Designing a minibinder against a DUF2487 protein

The target is a DUF2487 domain-containing protein from Bacillaceae.

Target sequence: MKWMHQDVQNYTKAKEYIDSAIMPLIPFSFENDDELSKLAYQHEVMQIFMTQIEKQLKGRVFLLPVYNYLKQNKLEDEYERLETVVNHVNEQPFKHIFLFTFDKKWRKYNSEIDAELIWLPAPQQGDLNQVETQQLVQSQVSEIEDLIKEQWGE

Starting binder sequence: SREYATARLAFRMLRQQYAGRSAEELGAAVADYVAGDPEIERLAIEFTRQALPRREFRRFLRAFRERLAR

This is the structural model for those sequences.
């Protein structure tokens, strides 16, 4: 289930079957030209993770729109916005809300946010057209799926 | 706990990402991930002790501690 007009028609009929919402927290910035490629690569990898998780767990997860933020923003201000989004999503019957990030600065809000924060190690920049990189990404998707299933108690 | 499960996930992902690299490179990468969280630092050492041969673990731990001290 994704934030697409066709999918949401199915959601309104079957809310009770969607156990979890998932949402990636993805920064961007133009402040430092030396970091553009790294930040964009992390965005690409996170989007692959989210797409593959929704595909593998289809019917049990709702992939929300990306929460985008400026890397340089005060995290306290971004947390206030994120908290508003999370509180709104919590009005739905989801049993879990999983937030995925490569930015470890979010960890300090882990006990405050009414969602399950999953901070992942940031990927090293590679070539997503290479088979070895694709296989690594799939292995990492499998580990993330196992974490989600563990939180479901399965 | 969820903190334990998250730390275990991160360690497995880093080992996959650093496959074929030195124990020192893995040590620096894990330090960057866990820095600022003593509980997660302790768990990272525990997972690595269980996963690496003794010589590689000592190389990992030296690099890990040096990176954290920066």
């Amino acid at each position: 289930m994704k934030w697409m007009h066709q999918d949401v028609q199915n959601y309104t009929k079957a809310k009770e079957y969607i156990d979890s919402a998932i949402m990636p927290l993805i920064p961007f910035s133009f402040e430092n030209d030396d970091e553009l490629s790294k930040l964009a690569y992390q965005h690409e990898v996170m989007q692959i993770f989210m797409t593959q998780i929704e595909k593998q767990l289809k019917g049990r997860v709702f992939l929300l729109p990306v929460y985008n933020y400026l890397k340089q923003n005060k995290l306290e201000d971004e947390y206030e916005r994120l908290e508003t989004v999370v509180n709104h999503v919590n009005e739905q019957p989801f049993k879990h809300i999983f937030l995925f990030t490569f930015d470890k600065k979010w960890r300090k809000y882990n006990s405050e946010i009414d969602a399950e924060l999953i901070w992942l190690p940031a990927p090293q920049q590679g070539d997503l057209n290479q088979v070895e990189t694709q296989q690594l990404v799939q292995s990492q998707v499998s580990e993330i799926e196992d974490l989600i299933k563990e939180q479901w108690g399965e | 706990s969820r903190e334990y499960a998250t730390a275990r996930l991160a360690f497995r992902m880093l080992r996959q990402q650093y496959a074929g690299r030195s124990a020192e490179e893995l040590g620096a990468a894990v330090a960057d991930y866990v820095a600022g969280d003593p509980e997660i630092e302790r768990l990272a050492i525990e997972f690595t002790r269980q996963a690496l041969p003794r010589r590689e673990f000592r190389r990992f731990l030296r690099a890990f501690r040096e990176r954290l001290a920066r």

All structures here, and all verdicts on whether binding rises, falls or holds, are computed rather than measured.

1. What does Q16T, in helix 1 of the starting binder, do? Prediction: The variant ranks lower, so the starting design remains the template. Q16 rests against target S139 and hydrogen-bonds to target E143, whereas threonine touches only target L136. The shorter side chain probably cannot reach the carboxylate.

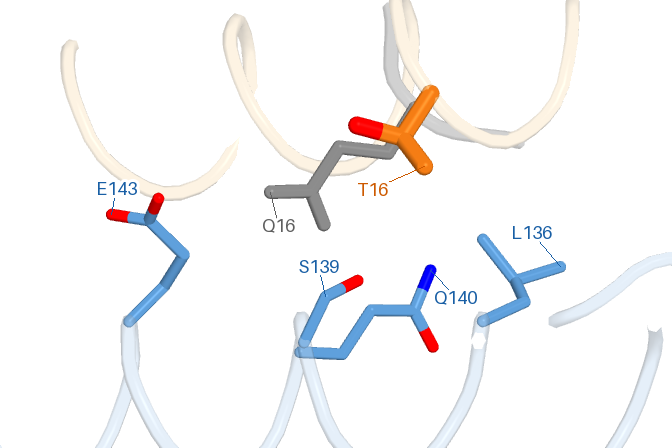
Q16T, with the old side chain in gray, the new one in orange, and target L136, S139, Q140 and E143 in blue. Here and below, any dashes link polar atoms that lie close in one sampled model; the description keeps to bonds found in a majority of the models.

2. How does the neighbouring swap Q17M fare? Prediction: The modelled interface improves, and this variant becomes the template. Glutamine lies against target P123 and Q124, while methionine keeps P123 and trades Q124 for P121 and Q140. A flexible, nonpolar chain seems to suit these proline rings better than an amide does.

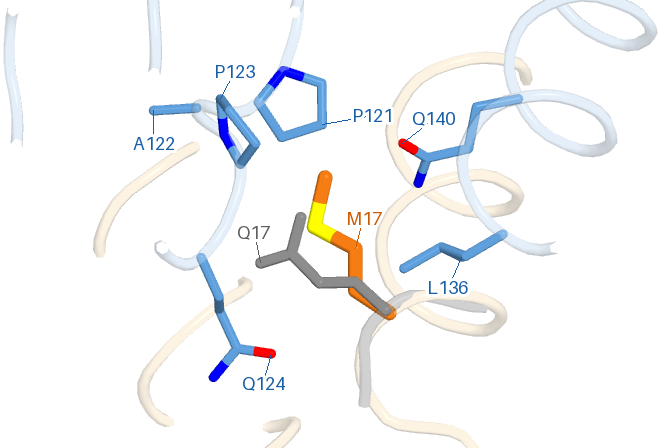
Q17M beside target P121, P123, Q124 and Q140.

3. What follows from M13L, also in helix 1? Prediction: It is expected to reduce affinity, and M13 stays. Methionine contacts target F49, L120, P121, Q140 and I144, with a backbone hydrogen bond to Q140. Leucine adds target E143 but loses that bond along with F49, L120 and I144, suggesting that this hydrophobic patch needs a longer, unbranched chain.

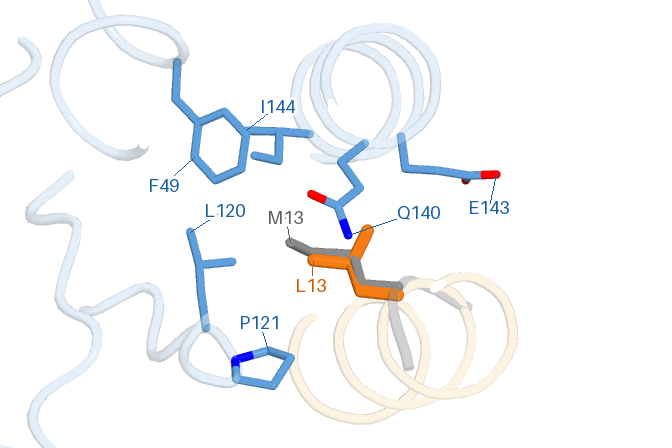
M13L among target F49, L120, P121, Q140 and I144.

4. What if position 17 takes a positive charge, through M17R? Prediction: The swap is expected to hurt, so the template keeps methionine. Arginine hydrogen-bonds to the target backbone at P121 and A122 and touches L136, but gives up the packing against P121 and Q140. The new polar bonds apparently do not repay that loss.

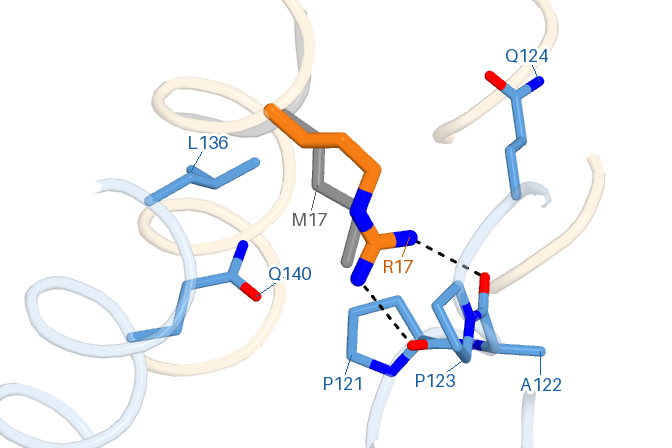
M17R near target P121, A122, P123, L136 and Q140.

5. How does helix 1 respond to L9F/M13H/Q16E? Prediction: The variant ranks far lower and is set aside. In the template, L9 and M13 cover hydrophobic target residues including L120 and I144, and Q16 meets target S139. The variant cannot be placed reliably on the target, so there are no new contacts to explain the drop or single out one swap.

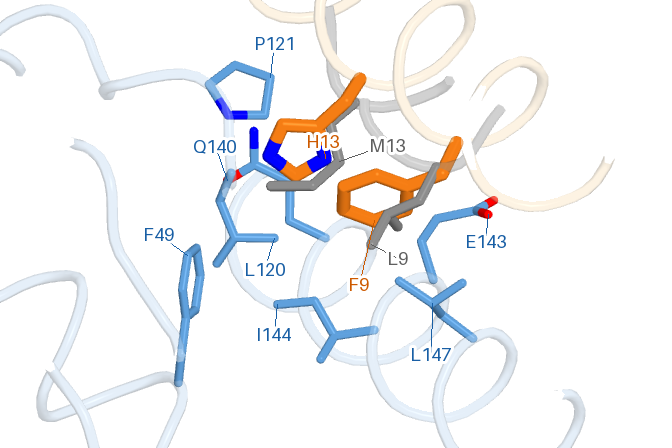
L9F and M13H with target F49, L120, I144 and L147.

6. What comes of A35E/I40M/A44L, in helix 3 and the loop before it? Prediction: The combination is predicted to be beneficial, and all three swaps enter the template. A35 merely touches target K104, whereas E35 forms a salt bridge with it and a backbone hydrogen bond to target R107. M40 reaches target W119, where isoleucine had no steady contact, and position 44 has none before or after. Binder D37 loses its salt bridge to target R107. The new charge pair and the packing may both contribute, but neither is tested alone.

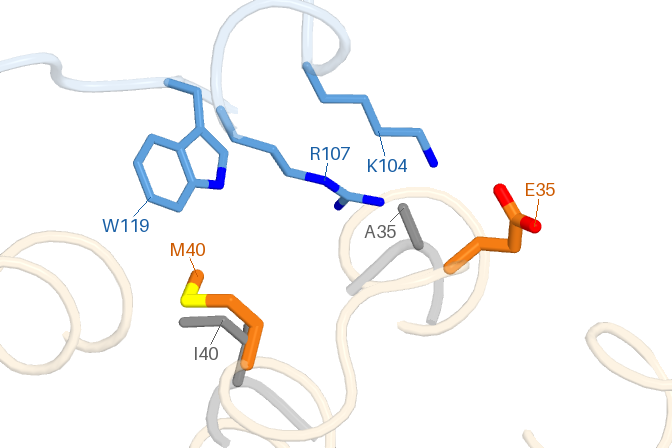
A35E and I40M with target K104, R107 and W119.

7. What happens when L9A trims a side chain in helix 1? Prediction: The swap is predicted to be neutral, and the template keeps L9. Leucine contacts target L120, E143, I144 and L147, and alanine retains only L147. New contacts from binder R2, M13 and M17 may compensate, though the contacts do not fully explain this tolerance.

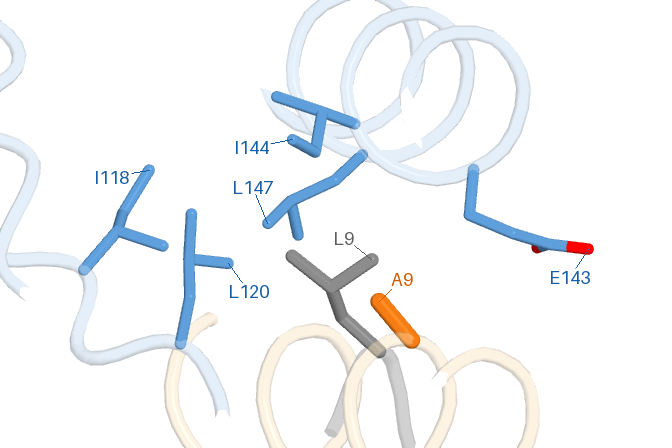
L9A facing target L120, E143, I144 and L147.

8. And when A10I enlarges the next residue? Prediction: The modelled interface deteriorates, so alanine stays. Isoleucine keeps alanine's contact with target P121 and adds L120, but binder L9 loses target L120 and binder T6 loses target W119. The branched side chain may crowd its neighbours out of position.

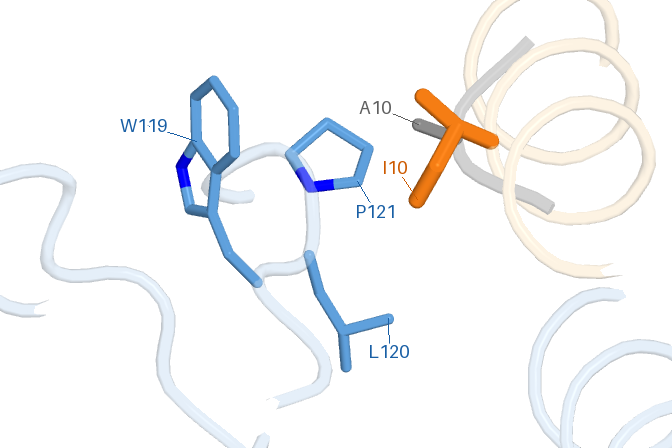
A10I against target W119, L120 and P121.

9. What is the effect of T6L, early in helix 1? Prediction: It is expected to enhance affinity and joins the template. Threonine touches only target W119, while leucine spans both I118 and W119. Wider nonpolar coverage of this target strand plausibly outweighs a lost hydrogen bond from binder R2 to the backbone of target A115.

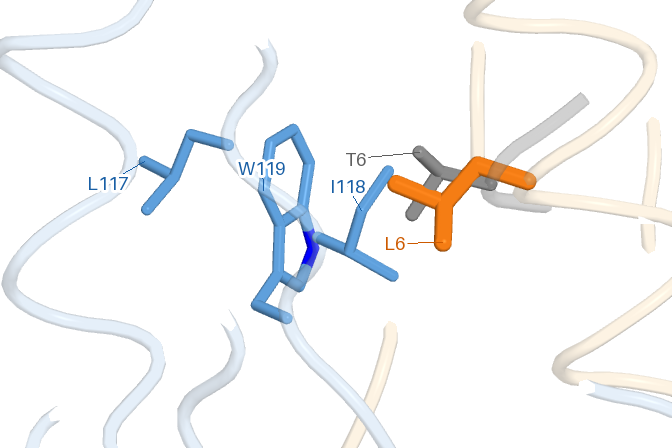
T6L alongside target L117, I118 and W119.

10. How does the adjacent swap A5K compare with the template? Prediction: It ranks about level and is not carried forward. Alanine only grazes target L147, E150 and Q151, whereas lysine leans on E150 and hydrogen-bonds to Q151. Such polar contacts may do little more than replace those made with water.

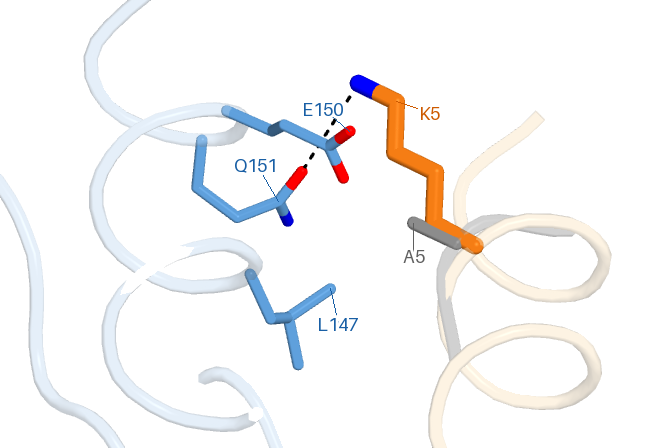
A5K near target L147, E150 and Q151.

11. What about R12L/M17S/G36N, two swaps in helix 1 and one in a loop? Prediction: The modelled interface deteriorates sharply, and the template stands. L12 still touches target E143 but cannot form arginine's salt bridge. S17 leaves target P121 and Q140 for Q124, and N36 finds no steady partner where glycine brushed target R107. Losing the charge pair and the methionine packing probably matters, though their shares cannot be separated.

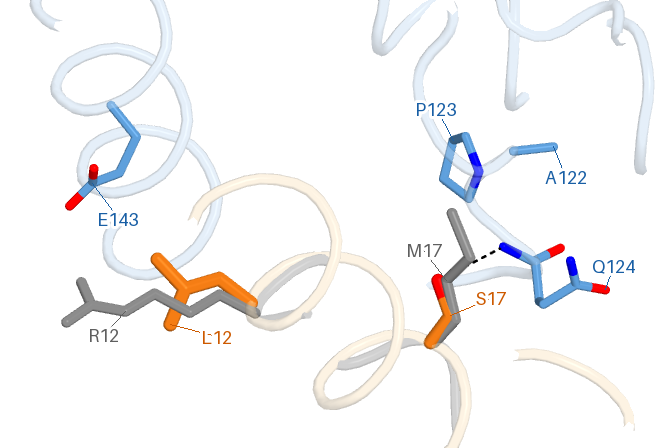
R12L and M17S with target P123, Q124 and E143, the old binder overlaid on the new pose.

12. What does Q16H, placing a ring in helix 1, change? Prediction: The swap is predicted to be deleterious, and Q16 is retained. Like threonine, histidine ends up against target L136, without the contact to S139 or the hydrogen bond to E143. In both variants binder M13 also loses its backbone bond to target Q140, so glutamine may help seat this part of the helix.

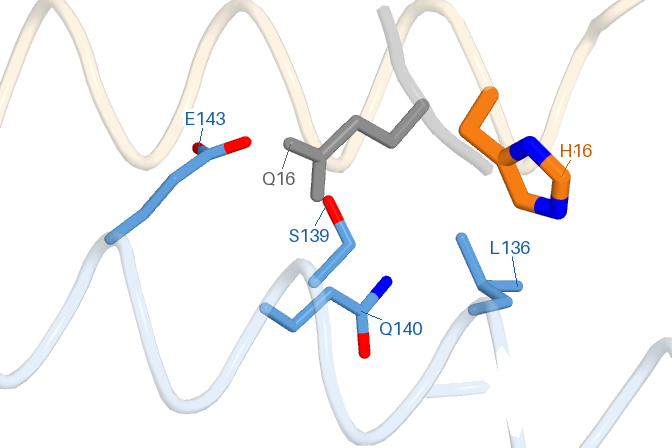
Q16H beside target L136, S139, Q140 and E143.

13. Where does L44M, in helix 3, rank? Prediction: It ranks about the same, leaving leucine in the template. Neither side chain makes a lasting contact with the target, which probably explains why two similar hydrophobic residues are interchangeable here.

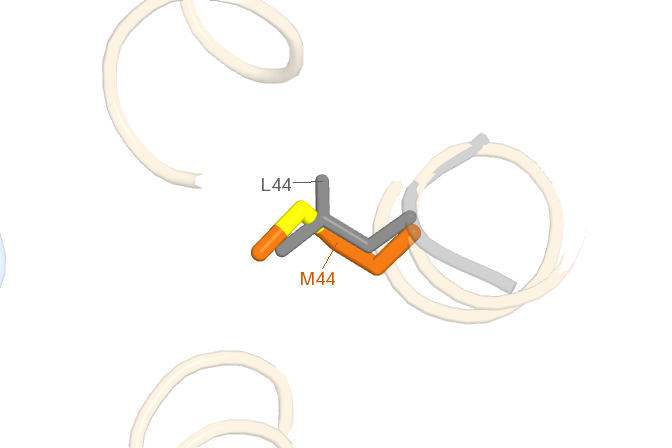
L44M, with no target residue near enough to be drawn.

14. How does the aromatic swap L9W play out in helix 1? Prediction: It is expected to hurt greatly and is dropped. Tryptophan keeps leucine's partners, adds target I118 and P121, and hydrogen-bonds to the backbone of target E143. However, binder A10 loses target P121, binder M13 loses target F49, and binder R2 loses target E116. Since alanine is tolerated here, the likely problem is bulk that displaces other contacts.

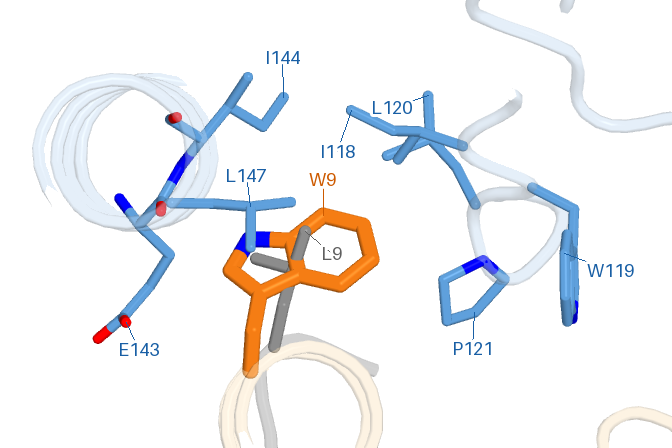
L9W among target I118, L120, P121, E143, I144 and L147.

15. What results from R2Y/L9W/M17Y, all along helix 1? Prediction: The variant ranks far below the template, which is kept. Y2 exchanges arginine's partners, target N110 and E116, for L147, Q151 and the L117 backbone. W9 now reaches target F100, and Y17 spreads from target P121 to L128 and L136. Meanwhile, binder R8 loses its salt bridge to target E150. L9W is costly alone and may account for much of the drop, leaving the tyrosines' roles uncertain.

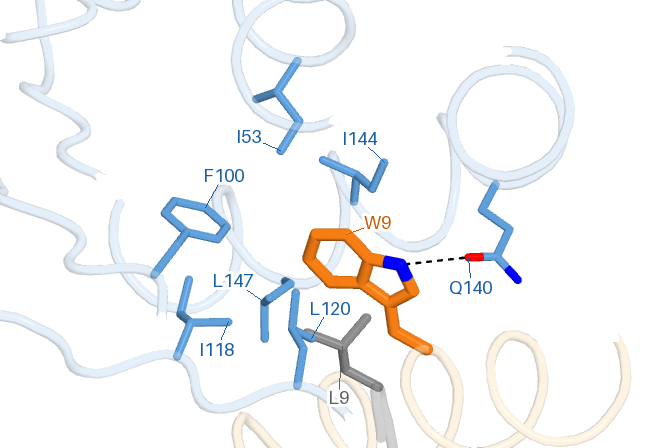
L9W in the triple variant, with target F100, L120, Q140, I144 and L147.

16. What does R21Y do in the loop after helix 1? Prediction: Affinity is expected to stay about the same, and the template keeps R21. Arginine hydrogen-bonds to target Q124, while tyrosine has no steady contact. That bond appears dispensable, perhaps because binder Y18 also engages target Q124.

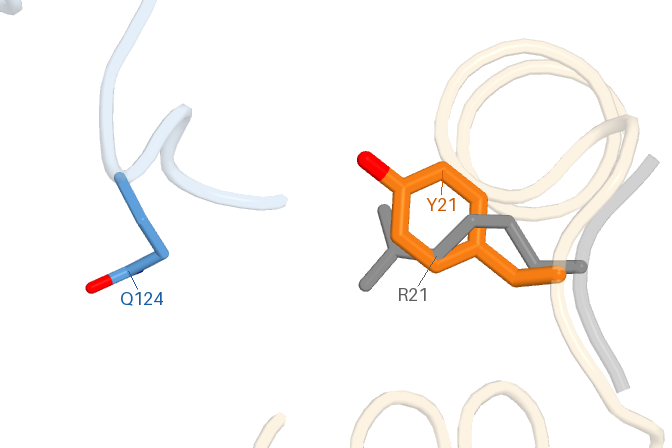
R21Y near target Q124.

The best design overall carries T6L/Q17M/A35E/I40M/A44L. It ranks far higher than the start, and its interface is predicted with confidence.

Final binder sequence: SREYALARLAFRMLRQMYAGRSAEELGAAVADYVEGDPEMERLLIEFTRQALPRREFRRFLRAFRERLAR

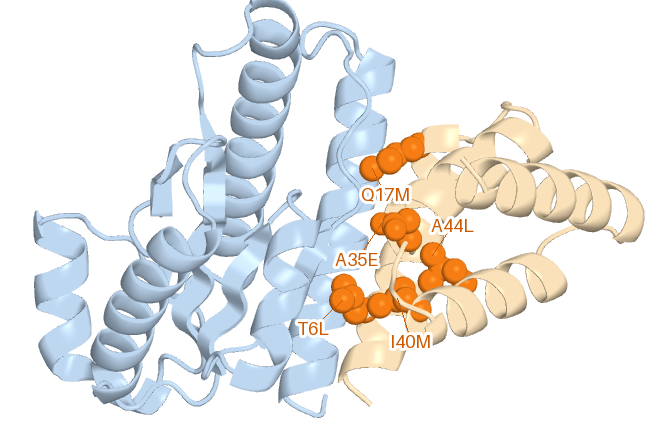
The final complex, with the target in pale blue, the binder in pale orange and the side chains that differ from the start as orange spheres.

The predictions favor a binder whose first helix lays well-fitted nonpolar side chains across the target's I118 to P121 stretch and its Q140 to L147 helix. On the binder, that means leucine at 6, a small alanine at 10, and flexible methionines at 13 and 17, with either leucine or alanine at 9. Binder Y33 and M40 add further cover for target W119.

Around this core, the favored design pairs binder R8 with target E150, binder R12 and Q16 with target E143, and binder E35 with target K104, although of these only Q16 is tested by single swaps. Binder positions 5, 21 and 44 are indifferent to the single swaps tried. The predictions argue against tryptophan at 9, isoleucine at 10, leucine at 13, threonine or histidine at 16, and glutamine or arginine at 17, even when the new side chain makes more contacts of its own.